The surface we are looking at is a patch of beta strands and neighbouring loops, where tryptophans, histidines and a methionine lie among charged side chains. It belongs to a DUF3224 domain-containing protein from Jaapia argillacea MUCL 33604, and the binder covering it is a nanobody of 112 residues.

Here is the target: MPSIYTSTVMNKWDEDQTIEDTPRVTPAHAIFDLPEVKGKTATELIMSHLPDGNAAYVYAETITAEDFDGKKGSFIVQGSGIWDGKEHKATGTFEVVEGSGTGELKGIKGKGFSENTPKHGYRFEVTF

And here is the starting nanobody: EVQLVESGGGLVQAGGSLRLSCVASGIIIKDHLIAWYRQPPGNERDWVATIFVRNKNYADSVKGRFTVSRDNAKNTLYLQMNSLEPEDTATYYCWDYFTDIWGQGTLVTVSS

Computed backbone of the complex, before any changes:
Amino acid sequence: MPSIYTSTVMNKWDEDQTIEDTPRVTPAHAIFDLPEVKGKTATELIMSHLPDGNAAYVYAETITAEDFDGKKGSFIVQGSGIWDGKEHKATGTFEVVEGSGTGELKGIKGKGFSENTPKHGYRFEVTF
Amino acid sequence: EVQLVESGGGLVQAGGSLRLSCVASGIIIKDHLIAWYRQPPGNERDWVATIFVRNKNYADSVKGRFTVSRDNAKNTLYLQMNSLEPEDTATYYCWDYFTDIWGQGTLVTVSS
Repeated sequence: MPSIYTSTVMNKWDEDQTIEDTPRVTPAHAIFDLPEVKGKTATELIMSHLPDGNAAYVYAETITAEDFDGKKGSFIVQGSGIWDGKEHKATGTFEVVEGSGTGELKGIKGKGFSENTPKHGYRFEVTF
Repeated sequence: EVQLVESGGGLVQAGGSLRLSCVASGIIIKDHLIAWYRQPPGNERDWVATIFVRNKNYADSVKGRFTVSRDNAKNTLYLQMNSLEPEDTATYYCWDYFTDIWGQGTLVTVSS
């Protein structure tokens, strides 16, 4: 099954530091670079931090890319995941928000996954 | 270029204390998830402690004895190790999750 992959490289992480207790809920803003699609995210997360160092999160993010399977444009995904605080791995799933595609990505729909092999990244299963 | 450089290792008697440093360049350490790992002689590299934003997390074997902290002005991560045991003998590494860069390591030897 053909799929599109990009690693995610953290550019910025800005999380609310005013709440110290665990468990806690904190908002975060992040930017990830997406080298394999020549792109970036603008990501809004709600983090649920647990006392054992694990976390669960939900997010929405705009992905802007110059080379998403040869196409230029943007789209929005919404997803959720878990953070393994001992193995330092994030895994999860997301869906494309239908109607969010721009440029050559108009009509994009489908889903994707956060993976850790070889590095943390996204694998998209989408149609146009 | 991202670099992490550990220092502060050495020989210490059981029950003693050491403070390790990890100086970062090429990243702003306060925005990154940084962890300490250790590799005992002849063994696998084990997780020790992590700091991310205000979150600190420790392996069970070091809870209550080790404290991770950082000095943002010096872009430096610290590991304060108290009540050291011979089993704490290892090369200690710092690691940045987001860049996947490791330091060169600093050797801690705890004698009985």

Every structure and every effect on binding here is computed by a predictive model, not measured. Numbering runs sequentially along each chain, with no antibody scheme.

At the start, the binder's CDR2 loop puts Phe52 against the target's Trp13, Arg54 against its Gln17 and Glu20, and Asn55 beside its Arg24 and His49. Leu33 in CDR1 and Tyr97 in CDR3 rest on the target's Trp83. The target's His88 is surrounded by the binder's Tyr37, Trp47, Thr50, Trp95 and Tyr97.

## Candidate 1

We begin with valine 53 to threonine in CDR2 and phenylalanine 98 to asparagine in CDR3. Predicted affinity is much higher than at the start. Thr53 lies against the target's Gln17, as valine did. Asn98 stays on the target's Met10 and adds a hydrogen bond to its backbone, which a phenyl ring cannot offer. That bond may explain the gain, though neither edit is tested alone. Both go forward in the current lead.

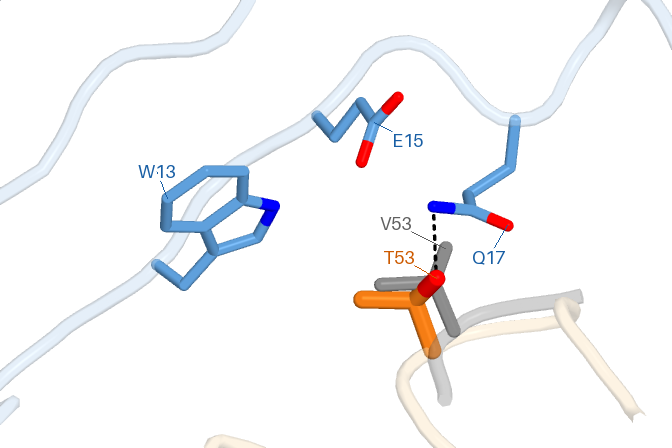
Valine 53 to threonine, with the old side chain gray, the new one orange, and target Trp13, Glu15 and Gln17 blue. Dashes in these pictures mark polar contacts in a single prediction; some don't hold up in repeat predictions, and the text doesn't count them.

## Candidate 2

Next come threonine 53 to proline and asparagine 57 to tyrosine, both in CDR2. This is expected to be a much weaker binder than the current lead. Thr53 rested on the target's Gln17, and Asn57 grazed its Asp52, Gly53 and Gly85. The variant cannot be placed reliably, so strain from proline or crowding by tyrosine is only a guess.

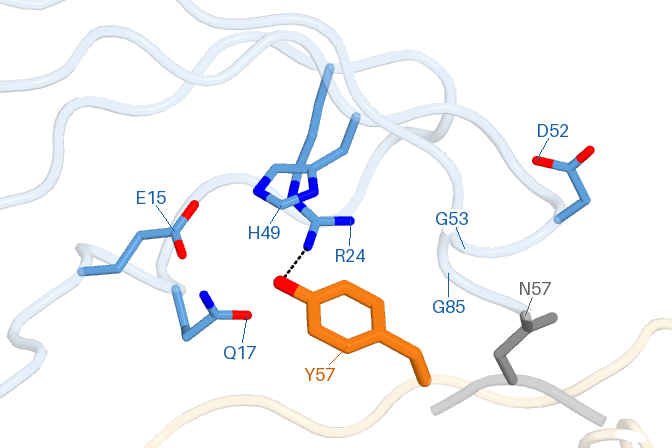
Asparagine 57 to tyrosine, with target Asp52, Gly53 and Gly85.

## Candidate 3

Staying in CDR2, we take asparagine 55 to aspartate and asparagine 57 to histidine. Predicted affinity is higher. At binder position 55, a hydrogen bond to the target's Arg24 becomes a salt bridge, pairing opposite charges. His57 settles against the target's Asp52, Gly53 and Gly85, which asparagine only brushed, and hydrogen bonds to the Gly85 backbone. Either edit could help, even as the binder's Tyr97 leaves the target's His88. This becomes the current lead.

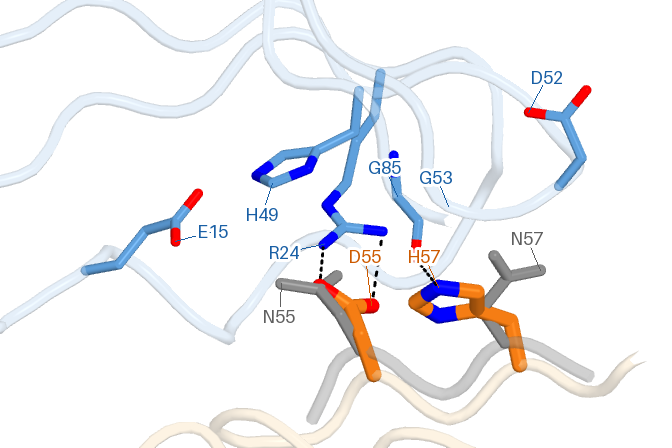
Asparagine 55 to aspartate and asparagine 57 to histidine, with target Arg24, Asp52, Gly53 and Gly85.

## Candidate 4

With phenylalanine 52 to leucine and aspartate 55 to tyrosine, we expect a much weaker binder. The smaller Leu52 keeps the target's Trp13 but loses its Met10. Tyr55 gives up the salt bridge to the target's Arg24, while its backbone bonds to the target's Gln17. Lost packing and lost charge pairing are both plausible costs.

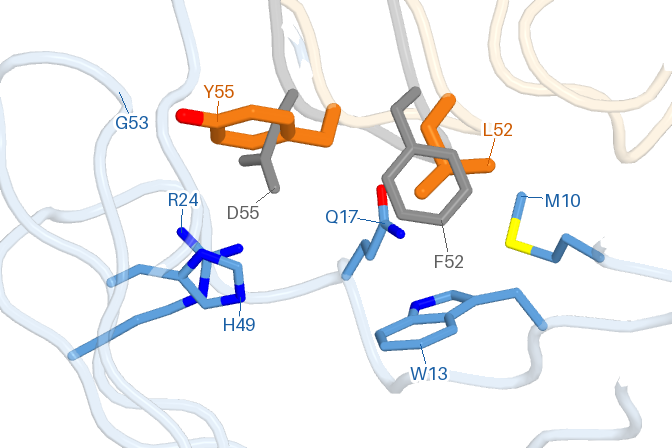
Phenylalanine 52 to leucine and aspartate 55 to tyrosine, with target Met10, Trp13, Gln17 and Arg24.

## Candidate 5

Now we combine phenylalanine 52 to valine, arginine 54 to serine and asparagine 98 to tyrosine. Predicted affinity is far lower, and no dependable arrangement emerges. The replaced side chains covered the target's Met10, Trp13 and Gln17, paired with its Glu20 and bonded to its backbone, so we cannot single out one loss.

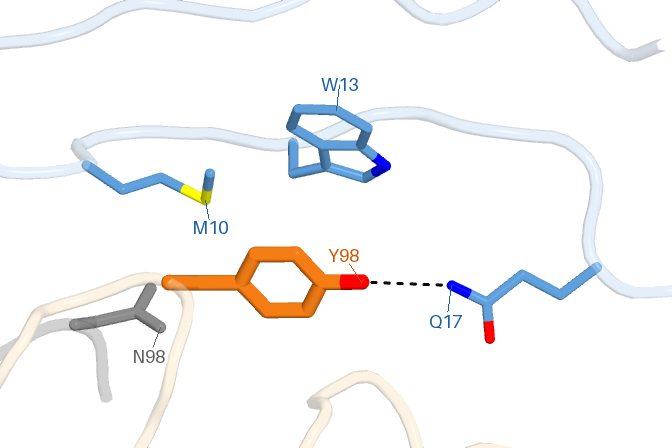
Asparagine 98 to tyrosine, with target Met10, Trp13 and Gln17.

## Candidate 6

Here CDR2 takes threonine 50 to aspartate, threonine 53 to proline and aspartate 55 to asparagine. The result is expected to be a much weaker binder. Asp50 preserves the hydrogen bond to the target's His88, and Pro53 shifts from the target's Gln17 to Glu15. Asn55 bonds to the target's Arg24 and Glu20 backbone, but lacks the charge for a salt bridge. That may matter, as may the binder's His57 losing its bond to the target's Gly85.

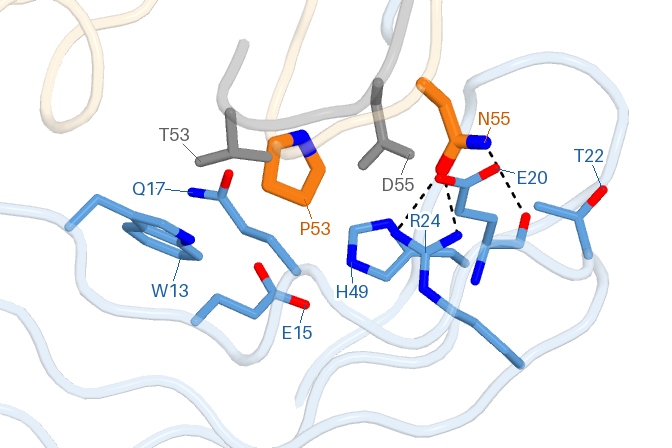
Aspartate 55 to asparagine and threonine 53 to proline, with target Glu15, Gln17, Glu20 and Arg24.

## Candidate 7

Histidine 57 to glutamine comes with aspartate 100 to lysine in CDR3. Predicted affinity is much lower. His57 lay against the target's loops at Asp52 and Gly85, while Asp100 just reached the target's Lys119. A lysine there might bring like charges together, but the modelled complex is too uncertain to tell.

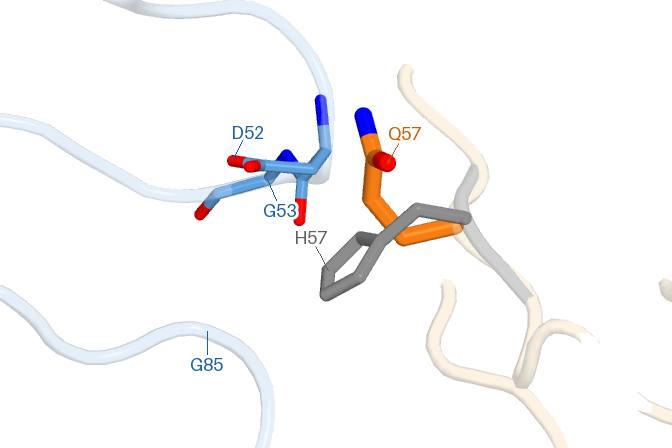
Histidine 57 to glutamine, overlaid on the earlier design's pose, with target Asp52, Gly53 and Gly85.

## Candidate 8

Leucine 33 to valine in CDR1, with asparagine 98 to glutamate, gives lower predicted affinity. Val33 still meets the target's Trp83, and Glu98 retains both packing and the backbone bond at the target's Met10. The cost may be indirect, since the binder's Phe52 and Tyr97 both come away from that methionine.

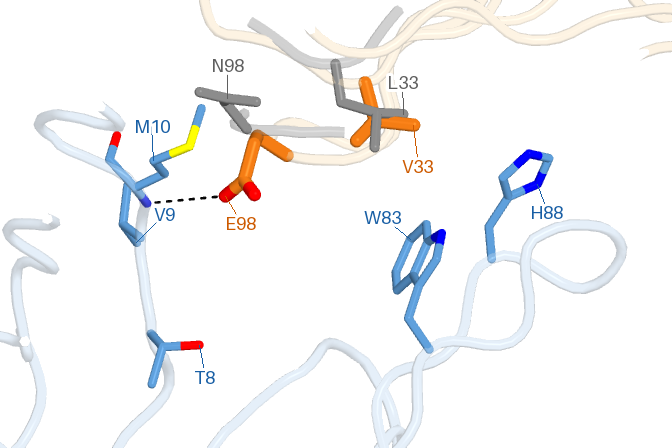
Leucine 33 to valine and asparagine 98 to glutamate, with target Met10, Trp83 and His88.

## Candidate 9

What about leucine 33 to phenylalanine with arginine 54 to lysine? We expect a far weaker binder. Phe33 keeps the target's Trp83 and also reaches its His88. Lys54 retains the salt bridge to the target's Glu20, though its own backbone no longer bonds to the target's Gln17. Elsewhere, the binder's His57 loosens and its Tyr97 leaves the target's Met10. These modest shifts do not clearly explain so large a drop.

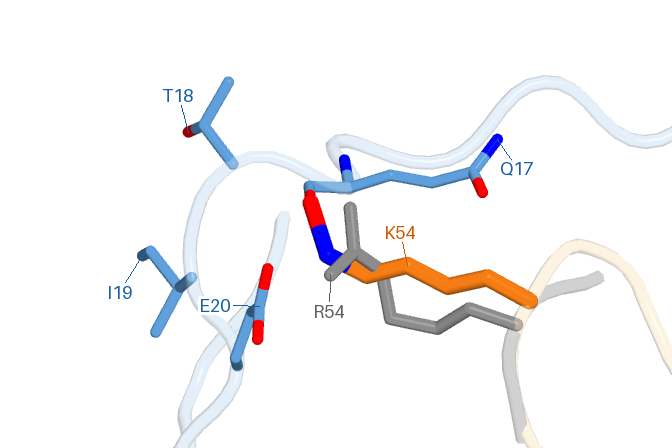
Arginine 54 to lysine, with target Gln17, Thr18, Ile19 and Glu20.

## Candidate 10

Lysine 30 to serine and isoleucine 34 to leucine in CDR1 join histidine 57 to glycine. This is expected to be a stronger binder. Neither CDR1 position touches the target steadily, before or after, and Gly57 merely skims the target's Asp52 and Gly53, giving up histidine's packing and hydrogen bond.

The new contacts appear nearby. The binder's Asp31 now lies against the target's Trp13 and bonds to its backbone, and the binder's Asp55 gains a hydrogen bond to the target's His49. Perhaps the edits let the loops settle differently. All three are carried into the current lead.

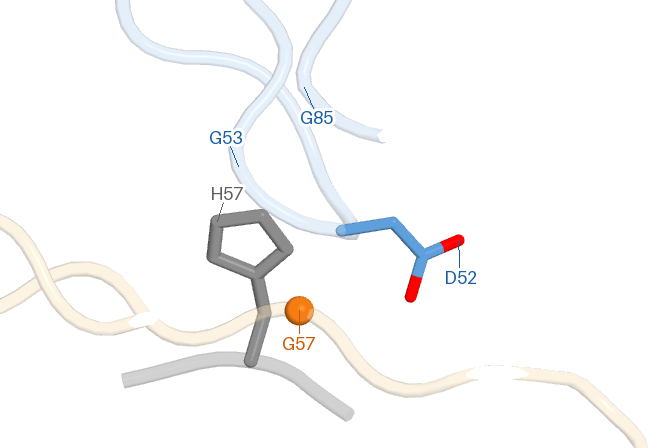
Histidine 57 to glycine, with target Asp52, Gly53 and Gly85.

## Candidate 11

We now try phenylalanine 52 to tyrosine, arginine 54 to tyrosine and tyrosine 97 to arginine. Predicted affinity is much lower, and the binder's placement is uncertain. The edits remove the charge paired with the target's Glu20, add a hydroxyl near its Met10 and Trp13, and put a charge where a ring covered its Met10 and Trp83. Any of these could be unfavourable.

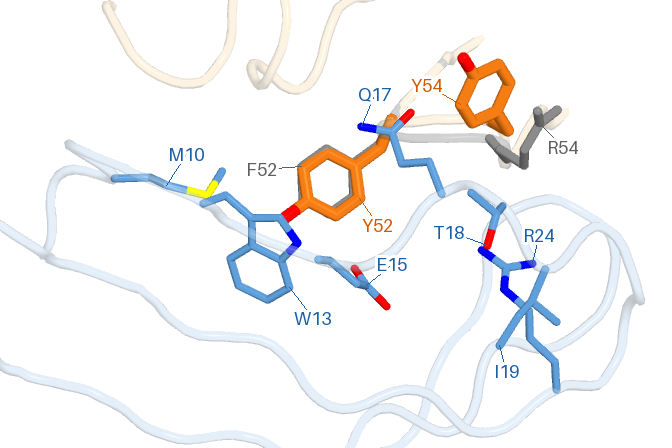
Phenylalanine 52 to tyrosine and arginine 54 to tyrosine, overlaid on the earlier design's pose, with target Met10, Trp13 and Gln17.

## Candidate 12

Aspartate 31 to leucine and asparagine 98 to valine are expected to make a much weaker binder. The old side chains bonded to the target's backbone at Trp13 and Met10, respectively. Hydrocarbon replacements cannot do that, which is a likely reason, although we have no trustworthy pose to inspect.

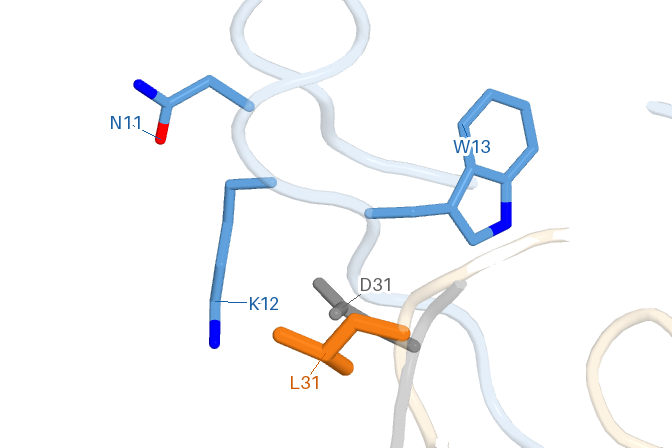
Aspartate 31 to leucine, overlaid on the earlier design's pose, with target Asn11, Lys12 and Trp13.

## Candidate 13

Back in CDR2, we change arginine 54 to tryptophan and glycine 57 to threonine. Predicted affinity is far lower. Trp54 spreads over the target's Glu15, Asp16, Gln17, Glu20 and Arg24 and bonds to its Ile19 backbone, but the salt bridge is gone. Thr57 presses on the target's Asp52, while the binder's Asp31 and Asp55 lose packing. Broad contact may be a poor substitute for positive charge on this acidic loop.

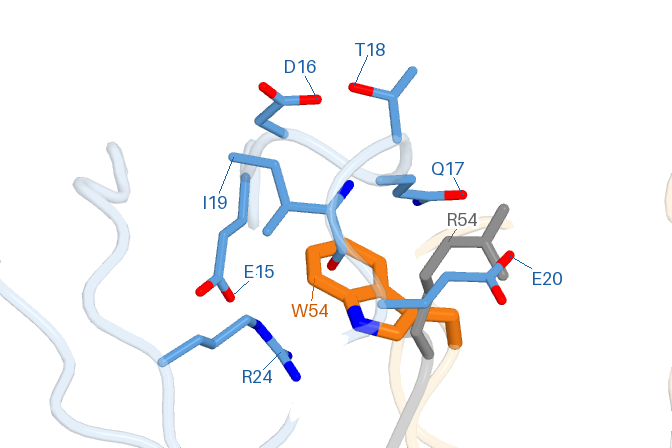
Arginine 54 to tryptophan, with target Glu15 through Glu20 and Arg24.

## Candidate 14

These edits are conservative: aspartate 31 to glutamate, leucine 33 to isoleucine and aspartate 55 to glutamate. A weaker binder is expected. Glu31 leaves the target's Trp13 for Lys12, and Ile33 stays on the target's Trp83. Glu55 keeps the salt bridge to the target's Arg24, but its hydrogen bond moves from His49 to Thr22. The longer acids may fit less well, and the binder's Phe52 and Tyr97 also lose the target's Met10.

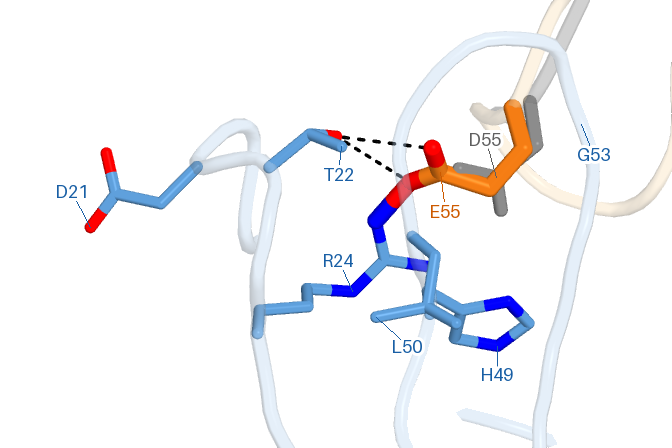
Aspartate 55 to glutamate, with target Thr22, Arg24 and His49.

## Candidate 15

For alanine 35 to serine in CDR1 and glycine 57 to phenylalanine, predicted affinity is much lower. Ser35, like alanine, hardly reaches the target's His88. Phe57 lies on the target's Gly53, but the binder's Asp55 loses the target's His49, and its Asp31 stops packing against the target's Trp13. The ring may undo the seating that came with the current lead.

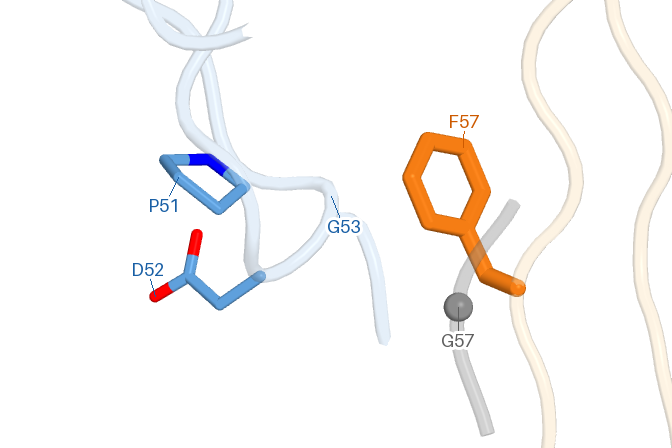
Glycine 57 to phenylalanine, with target Pro51, Asp52 and Gly53.

## Candidate 16

Aspartate 31 to leucine returns, with tryptophan 95 to threonine in CDR3. This is expected to be a far weaker binder, and its position on the target is unresolved. Leucine cannot make aspartate's bond to the target's Trp13 backbone, and threonine probably cannot replace a broad ring against the target's His88.

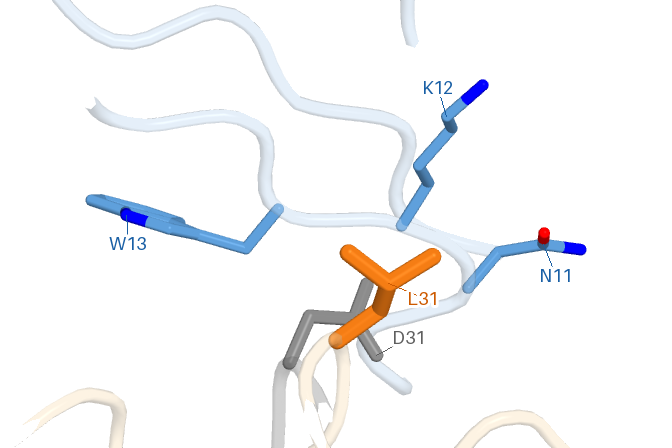
Aspartate 31 to leucine, with target Asn11, Lys12 and Trp13.

## Candidate 17

Take threonine 53 to valine, aspartate 55 to leucine and tyrosine 97 to aspartate. Predicted affinity is much lower. Without a reliable pose, we can only reason from what is removed: a hydroxyl near the target's Gln17, the acid engaging its Arg24 and His49, and the ring covering its Met10 and Trp83.

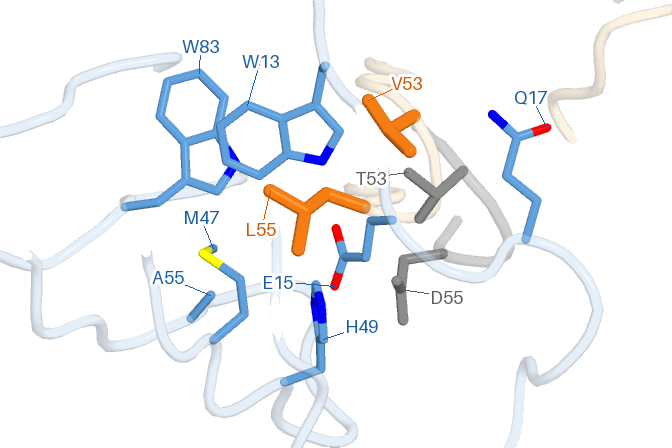
Aspartate 55 to leucine and threonine 53 to valine, with target Trp13, Gln17 and His49.

## Candidate 18

Pairing aspartate 31 to asparagine with lysine 56 to tyrosine in CDR2 gives lower predicted affinity. Asn31 keeps the bond to the target's Trp13 backbone and adds one to its Gln17, but no longer packs against Trp13. Where lysine brushed the target's Asp52 and Gly53, Tyr56 bonds to Gly53, backbone to backbone. With gains as well as a loss, the contacts leave the result unexplained.

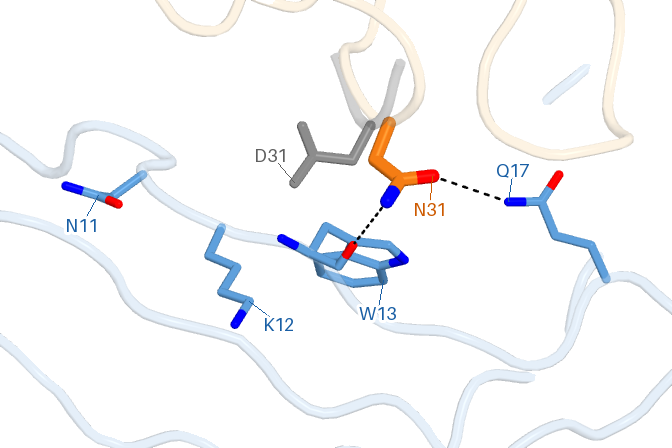
Aspartate 31 to asparagine, with target Asn11, Lys12, Trp13 and Gln17.

## What this surface asks for

The best design overall is candidate 10, with a confidently modelled interface and much higher predicted affinity than the start. It carries Ser30, Leu34, Thr53, Asp55, Gly57 and Asn98.

Here is its sequence: EVQLVESGGGLVQAGGSLRLSCVASGIIISDHLLAWYRQPPGNERDWVATIFTRDKGYADSVKGRFTVSRDNAKNTLYLQMNSLEPEDTATYYCWDYNTDIWGQGTLVTVSS

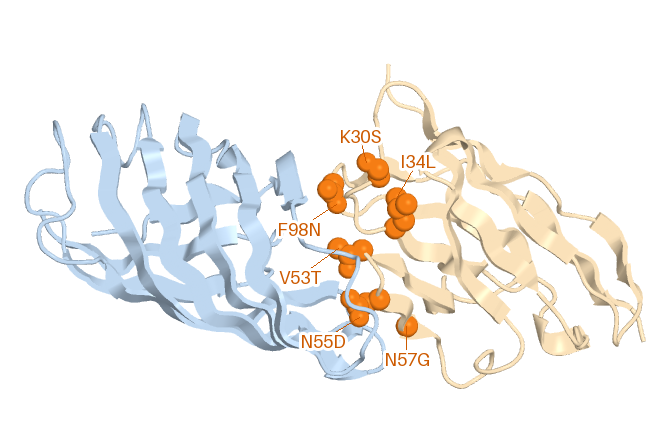
The whole final complex, with the target pale blue, the binder pale orange and side chains that differ from the start as orange spheres.

Because the edits always come in groups, preferences at single positions are inferences. The predictions favor complementary charges in CDR2: arginine at 54 for the target's Glu20, and aspartate at 55 for its Arg24 and His49. They also favor short polar side chains that reach the target's backbone, with the binder's Asp31 at Trp13 and its Asn98 at Met10.

For packing, they favor keeping the binder's aromatic Phe52 and Tyr97, along with Leu33, over the target's Met10, Trp13 and Trp83, and its Thr53 against the target's Gln17. The binder's Tyr37, Trp47, Thr50 and Trp95 enclose the target's His88, and its Lys63 pairs with the target's Asp52, although framework positions 37, 47 and 63 are never varied. Binder position 57 is less clear: histidine and glycine each appear in a gain, and the best design has glycine.

The predictions argue against removing either CDR2 charge, putting hydrophobic residues in place of the backbone partners, shrinking the aromatic side chains, or placing phenylalanine or tyrosine at 57. Even like-for-like swaps accompany lower predicted affinity, so this surface appears to ask for a matching length and shape as well as a matching charge.